The target is a putative addiction module antidote protein from Brevundimonas: MSGLGITIFDPAEALTDPECMAAYVDVVAEEAGDDAGEILGALGIAVRASGSATAVAMRAGLTLEELETALAKGAEPSFEAVLKIARGLGIRIRFAAKNDVRTGKGYG

The starting binder is a nanobody, numbered sequentially along its chain: QVQLVESGGGMVQPGGSLRLSCAASGFRFSFSVMHWVRRAPGKGPEWVSVIFPMGIFISYADSVEGRFTISRDNAKNTLYLQMNSLKPEDTALYYCAKDDNYVFSGEIDYWGQGTQVTVSS

In silico complex, binder last:
């Protein structure tokens, strides 16, 4: 809550689990359909939850300014930038068929 | 259009409990970072708690940690604040607040009207 002079993130409290981040982004991606902005928003939330945007940028091979620009409201980053940000978060992108009834059980 | 409606406030004695609710509409609640903020009489706003989507991050102000619990029910588009062991210092107007969900400079972009909590013997 930066605009009110109140600290929202205590650095000692900003610990996150990459598996939780990936699950969150997956849920948003499934529900967002073709709305890339919502998926990018989810990546931004994951970066904020990590507690260190600088560390994410470093692992992604981006400057902090490049990361901020890529995740700004209304941004249209390249797909390469998205892959780098995911790497910086410790997650990777996988593709799955939209109908997974067949993948775990065979045909019923 | 974003709407946030707080309820559940009231008068309670020190040591008592209250549960605040915030009904949300007009945006994708389940994807949103949500906050509780309070304003005591004659004071500026004080951040109380934050919850991120899917609970991937939850945090509290030092003054309420261990006594307050933030939670959300995405099926009902409702944010909650369970307040236990209430103190006179907790007397305030409590607001449900929506984060803009973007960027490192996260801003509150919408507020409710608030619900009054009064802790007095």
């Amino acid at each position: 809550m930066s605009g009110l002079g109140i600290t929202i993130f205590d650095p000692a409290e900003a610990l996150t689990d990459p598996e939780c981040m990936a699950a969150y982004v997956d849920v948003v991606a499934e529900e967002a359909g073709d709305d890339a902005g919502e998926i990018l928003g989810a990546l931004g939330i994951a970066v904020r939850a990590s507690g260190s945007a600088t560390a994410v940028a470093m692992r992604a091979g981006l400057t902090l300014e490049e990361l901020e620009t890529a995740l700004a409201k209304g941004a249209e980053p390249s797909f390469e930038a998205v892959l780098k940000i995911a790497r910086g978060l410790g997650i990777r992108i996988r593709f799955a068929a939209k109908n997974d009834v067949r993948t775990g059980k065979g045909y019923g | 259009q974003v709407q946030l409606v707080e309820s559940g406030g009231g008068m309670v004695q020190p040591g008592g409990s209250l549960r605040l609710s915030c009904a949300a509409s007009g945006f994708r609640f389940s994807f949103s970072v949500m906050h509780w903020v309070r304003r005591a009489p004659g004071k500026g706003p004080e951040w109380v708690s934050v919850i991120f989507p899917m609970g991937i991050f939850i945090s509290y102000a030092d003054s309420v940690e261990g006594r307050f619990t933030i939670s959300r029910d995405n099926a009902k588009n409702t944010l909650y604040l369970q307040m236990n062991s209430l103190k006179p210092e907790d007397t305030a107007l409590y607001y449900c607040a929506k984060d803009d969900n973007y960027v490192f400079s996260g801003e509150i972009d919408y507020w409710g009207q608030g619900t009054q909590v009064t802790v007095s013997s």

The site is mostly helical. Target residues Tyr24, Val27, Ile45 and Ala49 offer a hydrophobic surface to the binder's CDR1 and CDR2 loops, while the target's charged Arg48, Glu68 and Lys73 face CDR3. All structures and outcomes here are computed predictions, not laboratory measurements. Each round mutates the parent, the best design so far, and is judged against it.

Round 1 puts leucine in place of Pro53 and phenylalanine in place of Met54, and computed binding goes down sharply. In the parent, both CDR2 residues rest against target Tyr24. The variant cannot be placed reliably, so crowding by the larger side chains is only a possible explanation.

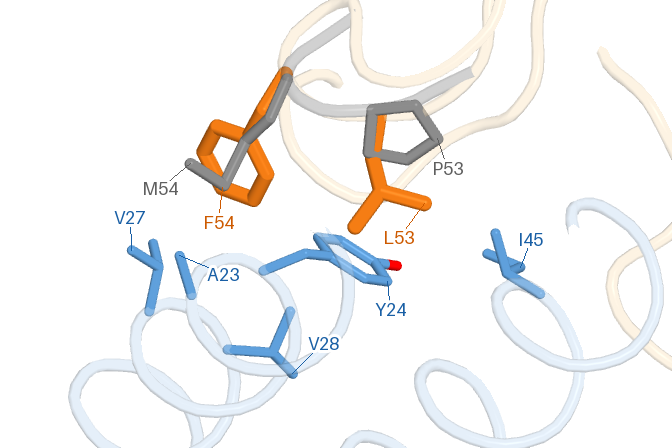
Leu53 and Phe54 are overlaid on the parent's pose near target Tyr24, Val27 and Ile45, with old side chains gray, new ones orange and target residues blue. Throughout, dashed lines are the polar contacts of just the one model drawn; the discussion ignores those that don't recur across predictions.

Round 2 tries leucine in place of His35, phenylalanine in place of Asp99 and arginine in place of Tyr102. The combination is predicted to destabilize the complex. Binder His35 has no consistent partner, but in CDR3, Asp99 forms a salt bridge with target Arg48 and Tyr102 touches target Lys73. Losing the bridge may matter, although the new contacts are uncertain.

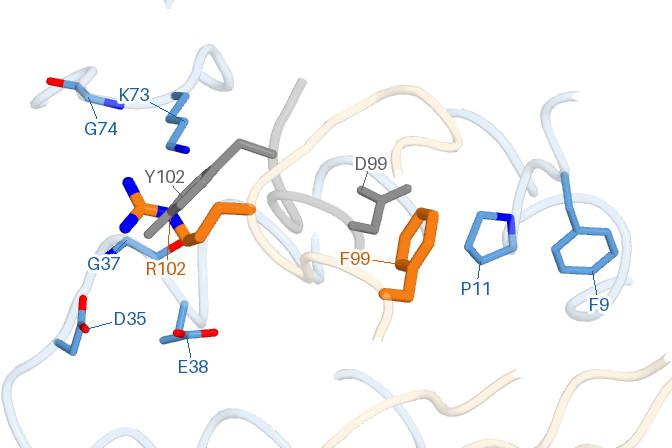
The Phe99 and Arg102 mutations appear with target Pro11, Asp35, Glu38 and Lys73.

With valine in place of Arg28, proline in place of Phe31 and isoleucine in place of Phe57, round 3 is expected to give a weaker binder. In the parent's CDR1, Arg28 pairs with target Glu38 and Phe31 covers target Val28; in CDR2, Phe57 meets target Phe9. No dependable pose emerges, and the blame cannot be divided.

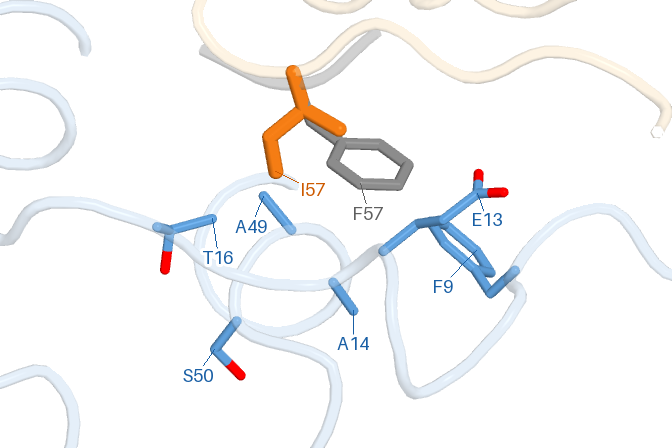
The Ile57 mutation is overlaid on the parent's pose beside target Phe9, Glu13 and Ala14.

Round 4, arginine in place of Asn101, is computed to be unfavorable. This CDR3 asparagine lies against target Ile45. A long, charged side chain may suit that hydrophobic neighbor poorly, though its placement is unresolved.

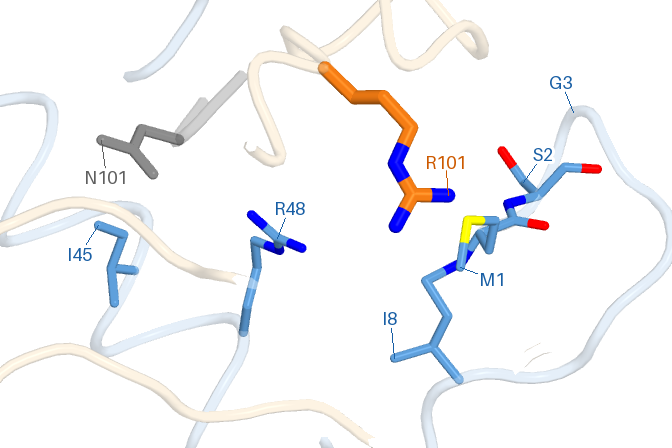
The Arg101 mutation is overlaid on the parent's pose near target Ile45 and Arg48.

Serine in place of Asp99, in round 5, is expected to reduce affinity greatly. The variant has no trustworthy pose, but a short, neutral serine cannot keep the salt bridge to target Arg48. Because this mutation comes alone, it suggests that the charge pair matters.

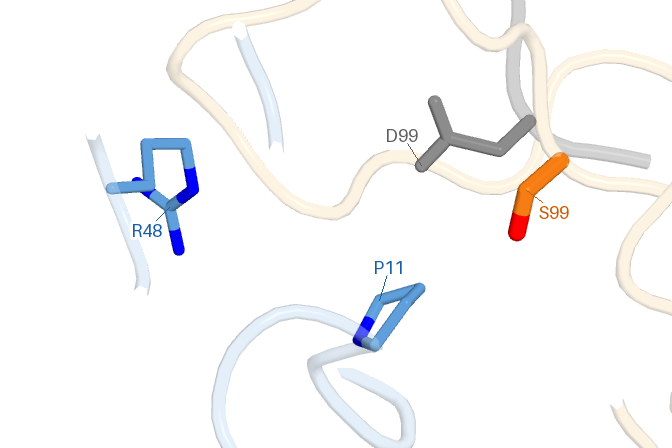
The Ser99 mutation is shown with target Pro11 and Arg48.

Round 6 combines tyrosine in place of Ile56 with isoleucine in place of Ser105, and is predicted to destabilize the complex severely. Binder Ile56 nestles against target Tyr24 and Ala49, whereas Ser105 in CDR3 makes no lasting contact. The ring may be too bulky, but the binding mode is unclear and either mutation could be responsible.

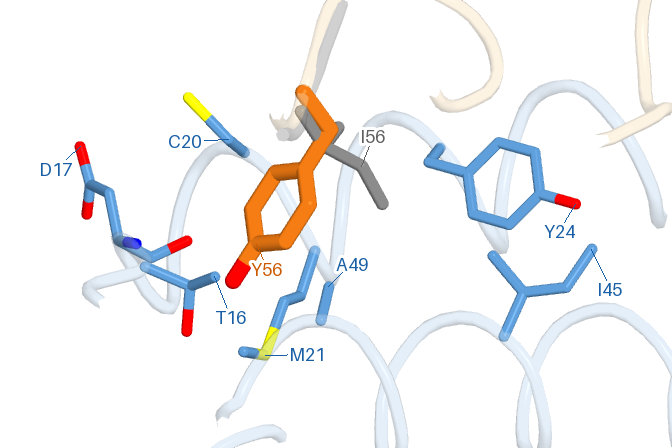
The Tyr56 mutation is overlaid on the parent's pose among target Cys20, Met21, Tyr24 and Ala49.

In round 7, with arginine in place of Tyr102 and valine in place of Phe104, computed binding goes down. The parent's Phe104 reaches target Val47, Ala53, Leu67 and Glu68. Valine probably covers less of that patch, although there is no reliable structure to confirm it.

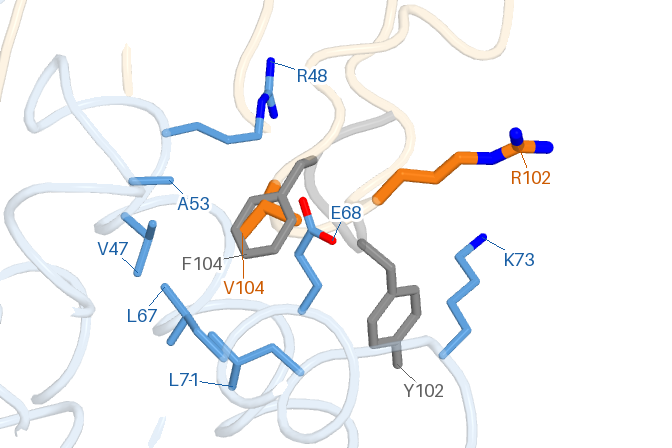
The Val104 and Arg102 mutations appear with target Val47, Leu67, Glu68 and Lys73.

Round 8 puts leucine in place of Ile56 and glutamate in place of Asp99. Together they are expected to enhance affinity. Leu56 keeps the contact with target Tyr24 and trades target Ala49 for Cys20 and Met21, while Glu99 preserves the bridge to target Arg48. Binder Arg28 also gains a bridge to target Glu31. Each mutation keeps its chemistry while changing shape or reach, which may improve the fit. Both carry forward into the new parent.

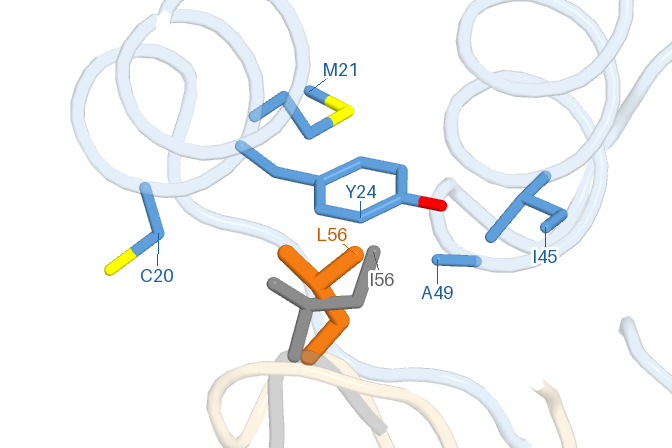
The Leu56 mutation is shown with target Cys20, Met21 and Tyr24.

Aspartate in place of Glu107, in round 9, is computed to be highly unfavorable. Neither acid at this CDR3 position touches the target consistently. Elsewhere, binder Tyr102 loses its hydrogen bond to target Asp35 and gains a backbone one with target Lys73. These shifts do not readily explain so large an effect.

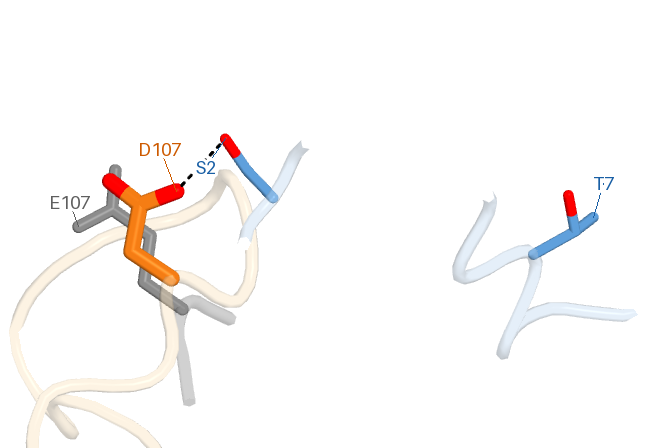
The Asp107 mutation is drawn with target Ser2 and Thr7.

Round 10 brings isoleucine in place of Phe57, arginine in place of Tyr102 and leucine in place of Phe104. Computed binding is essentially unchanged, and the parent stays. Ile57 still meets target Phe9 and Ala14, and Leu104 still covers target Val47 and Leu71. Arg102 leaves target Asp35 to hydrogen-bond with the target backbone at Leu71 and Ala72. The mutations may each be tolerated, or gains may offset losses.

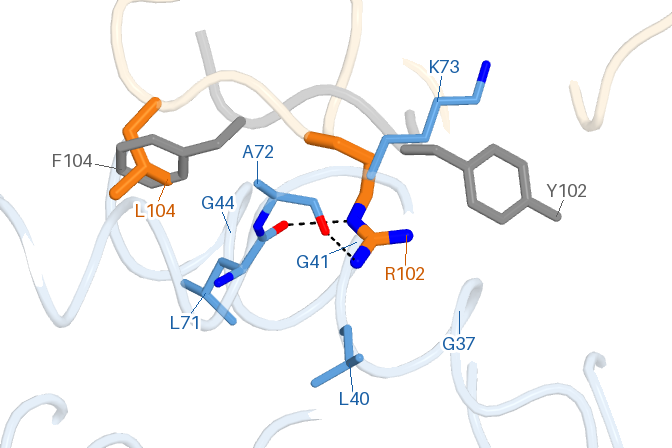
The Leu104 and Arg102 mutations appear with target Gly44, Leu71, Ala72 and Lys73.

Round 11 has aspartate in place of Leu56, phenylalanine in place of Tyr102 and arginine in place of Glu107. A much weaker binder is expected. Position 56 acquires a charge where leucine meets target Met21 and Tyr24, position 102 loses its hydroxyl near target Asp35, and position 107 reverses charge. Any of these could contribute, and the pose is uncertain.

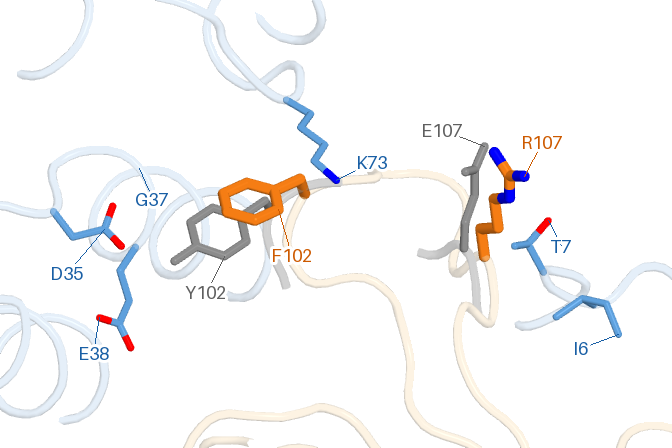
The Phe102 and Arg107 mutations are overlaid on the parent's pose with target Thr7, Asp35 and Glu38.

With leucine in place of Met54, aspartate in place of Asn101 and serine in place of Tyr102, round 12 sends computed binding down steeply. No clear arrangement is predicted. Plausibly, serine cannot match tyrosine's reach across target Asp35, Glu38 and Lys73, aspartate is too polar beside target Ile45, or leucine fits target Tyr24 and Val27 less well than flexible methionine.

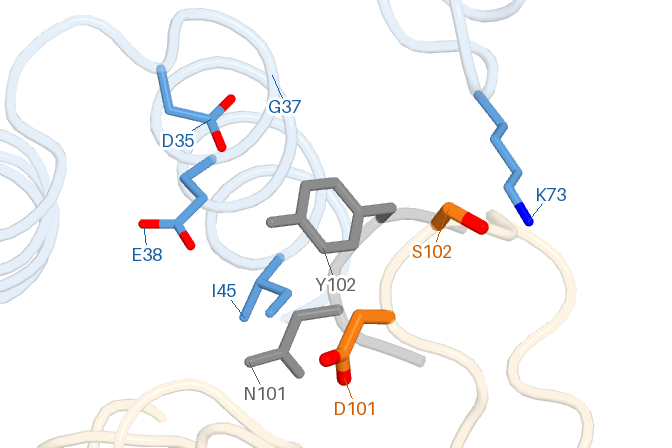
The Ser102 and Asp101 mutations are shown with target Asp35, Glu38, Ile45 and Lys73.

Round 13 places phenylalanine in place of Arg28, asparagine in place of Phe31 and valine in place of Met54. The set is predicted to destabilize the complex strongly. It removes the charge that pairs with target Glu31 and Glu38 and shrinks the hydrophobic cover over target Tyr24 and Val27. Both losses seem costly, though the variant's own contacts cannot be assigned.

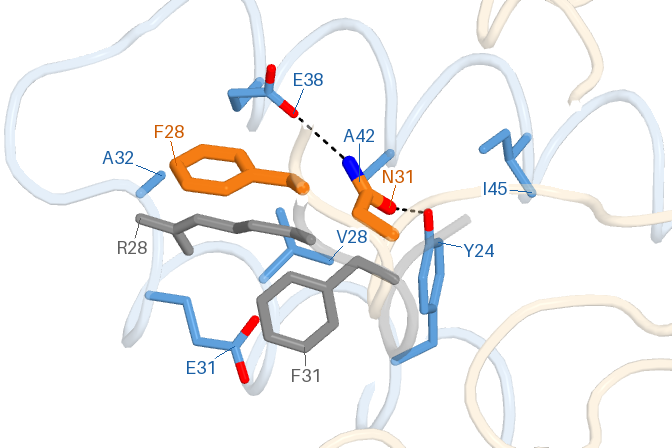
The Phe28 and Asn31 mutations appear with target Tyr24, Val28, Glu31 and Glu38.

Tryptophan in place of Glu99, in round 14, is expected to reduce affinity markedly. The ring touches target Pro11, Ile45 and Arg48, but the salt bridge disappears and the binder shifts. As with serine and phenylalanine here, a neutral side chain appears to be a poor substitute for an acid.

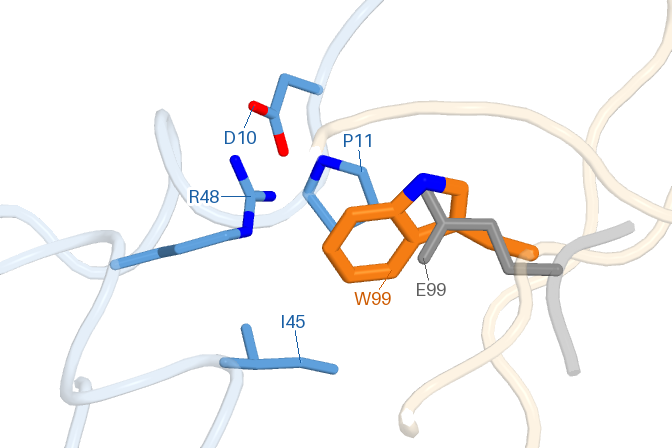
The Trp99 mutation is drawn with target Pro11, Ile45 and Arg48.

Round 15 tests arginine in place of Tyr102 by itself, and it is predicted to stabilize the complex. Where tyrosine hydrogen-bonds to target Asp35, arginine forms salt bridges with target Asp35 and Glu38, so charge complementarity is the likely reason. This suggests that its companion mutations caused the losses in rounds 2 and 7, albeit on a different parent. Arg102 carries forward.

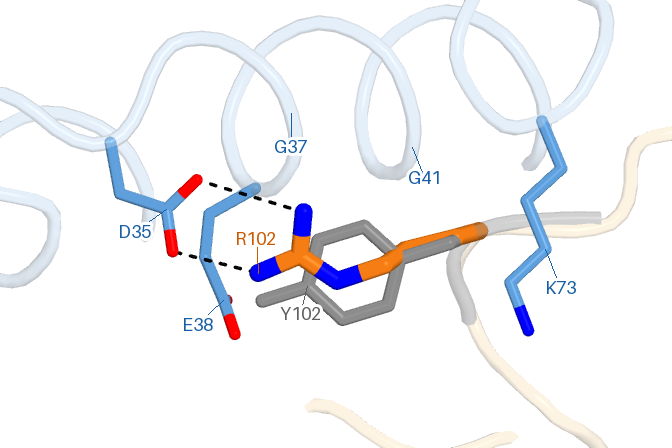
The Arg102 mutation is shown with target Asp35, Glu38 and Lys73.

Round 16 uses lysine in place of Arg28, glycine in place of Phe57 and lysine in place of Ser105. Computed binding goes up, and all are kept. Lys28 pairs with target Glu31 instead of Glu38. Gly57 gives up target Phe9 and only grazes target Ala14. Whereas Ser105 merely brushes target Arg48, Lys105 forms a salt bridge with target Glu68. That new pair could explain the gain, but no variant isolates it.

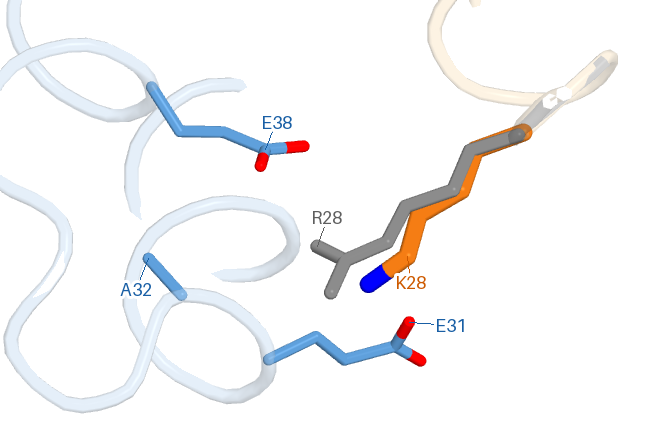
The Lys28 mutation appears with target Glu31, Ala32 and Glu38.

The best design overall carries Lys28, Leu56, Gly57, Glu99, Arg102 and Lys105, and is expected to be a far stronger binder than the start: QVQLVESGGGMVQPGGSLRLSCAASGFKFSFSVMHWVRRAPGKGPEWVSVIFPMGLGISYADSVEGRFTISRDNAKNTLYLQMNSLKPEDTALYYCAKEDNRVFKGEIDYWGQGTQVTVSS

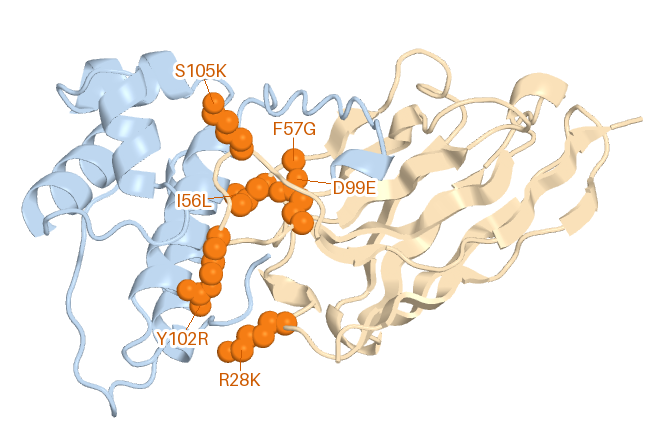
The whole final complex shows the target in pale blue and the binder in pale orange, with mutated side chains as orange spheres.

Against this target, the predictions favor a hydrophobic center bordered by matched charges. Binder Phe31, Phe52, Pro53, Met54 and Leu56 cover the surface around target Tyr24 and Ile45, while a sizable nonpolar residue at binder position 104 covers target Val47 and Leu71. The best-supported charges are an acid at 99, facing target Arg48, and arginine at 102, facing target Asp35 and Glu38. Lysines at 28 and 105 complement target Glu31 and Glu68, though they are tested only in combination.

The predictions argue against removing the binder's acid at 99, putting arginine at 101 or shortening Glu107. Less certainly, they disfavor added bulk at 53 and 54, a ring or charge at 56, loss of the ring at 31, and a residue as small as valine at 104.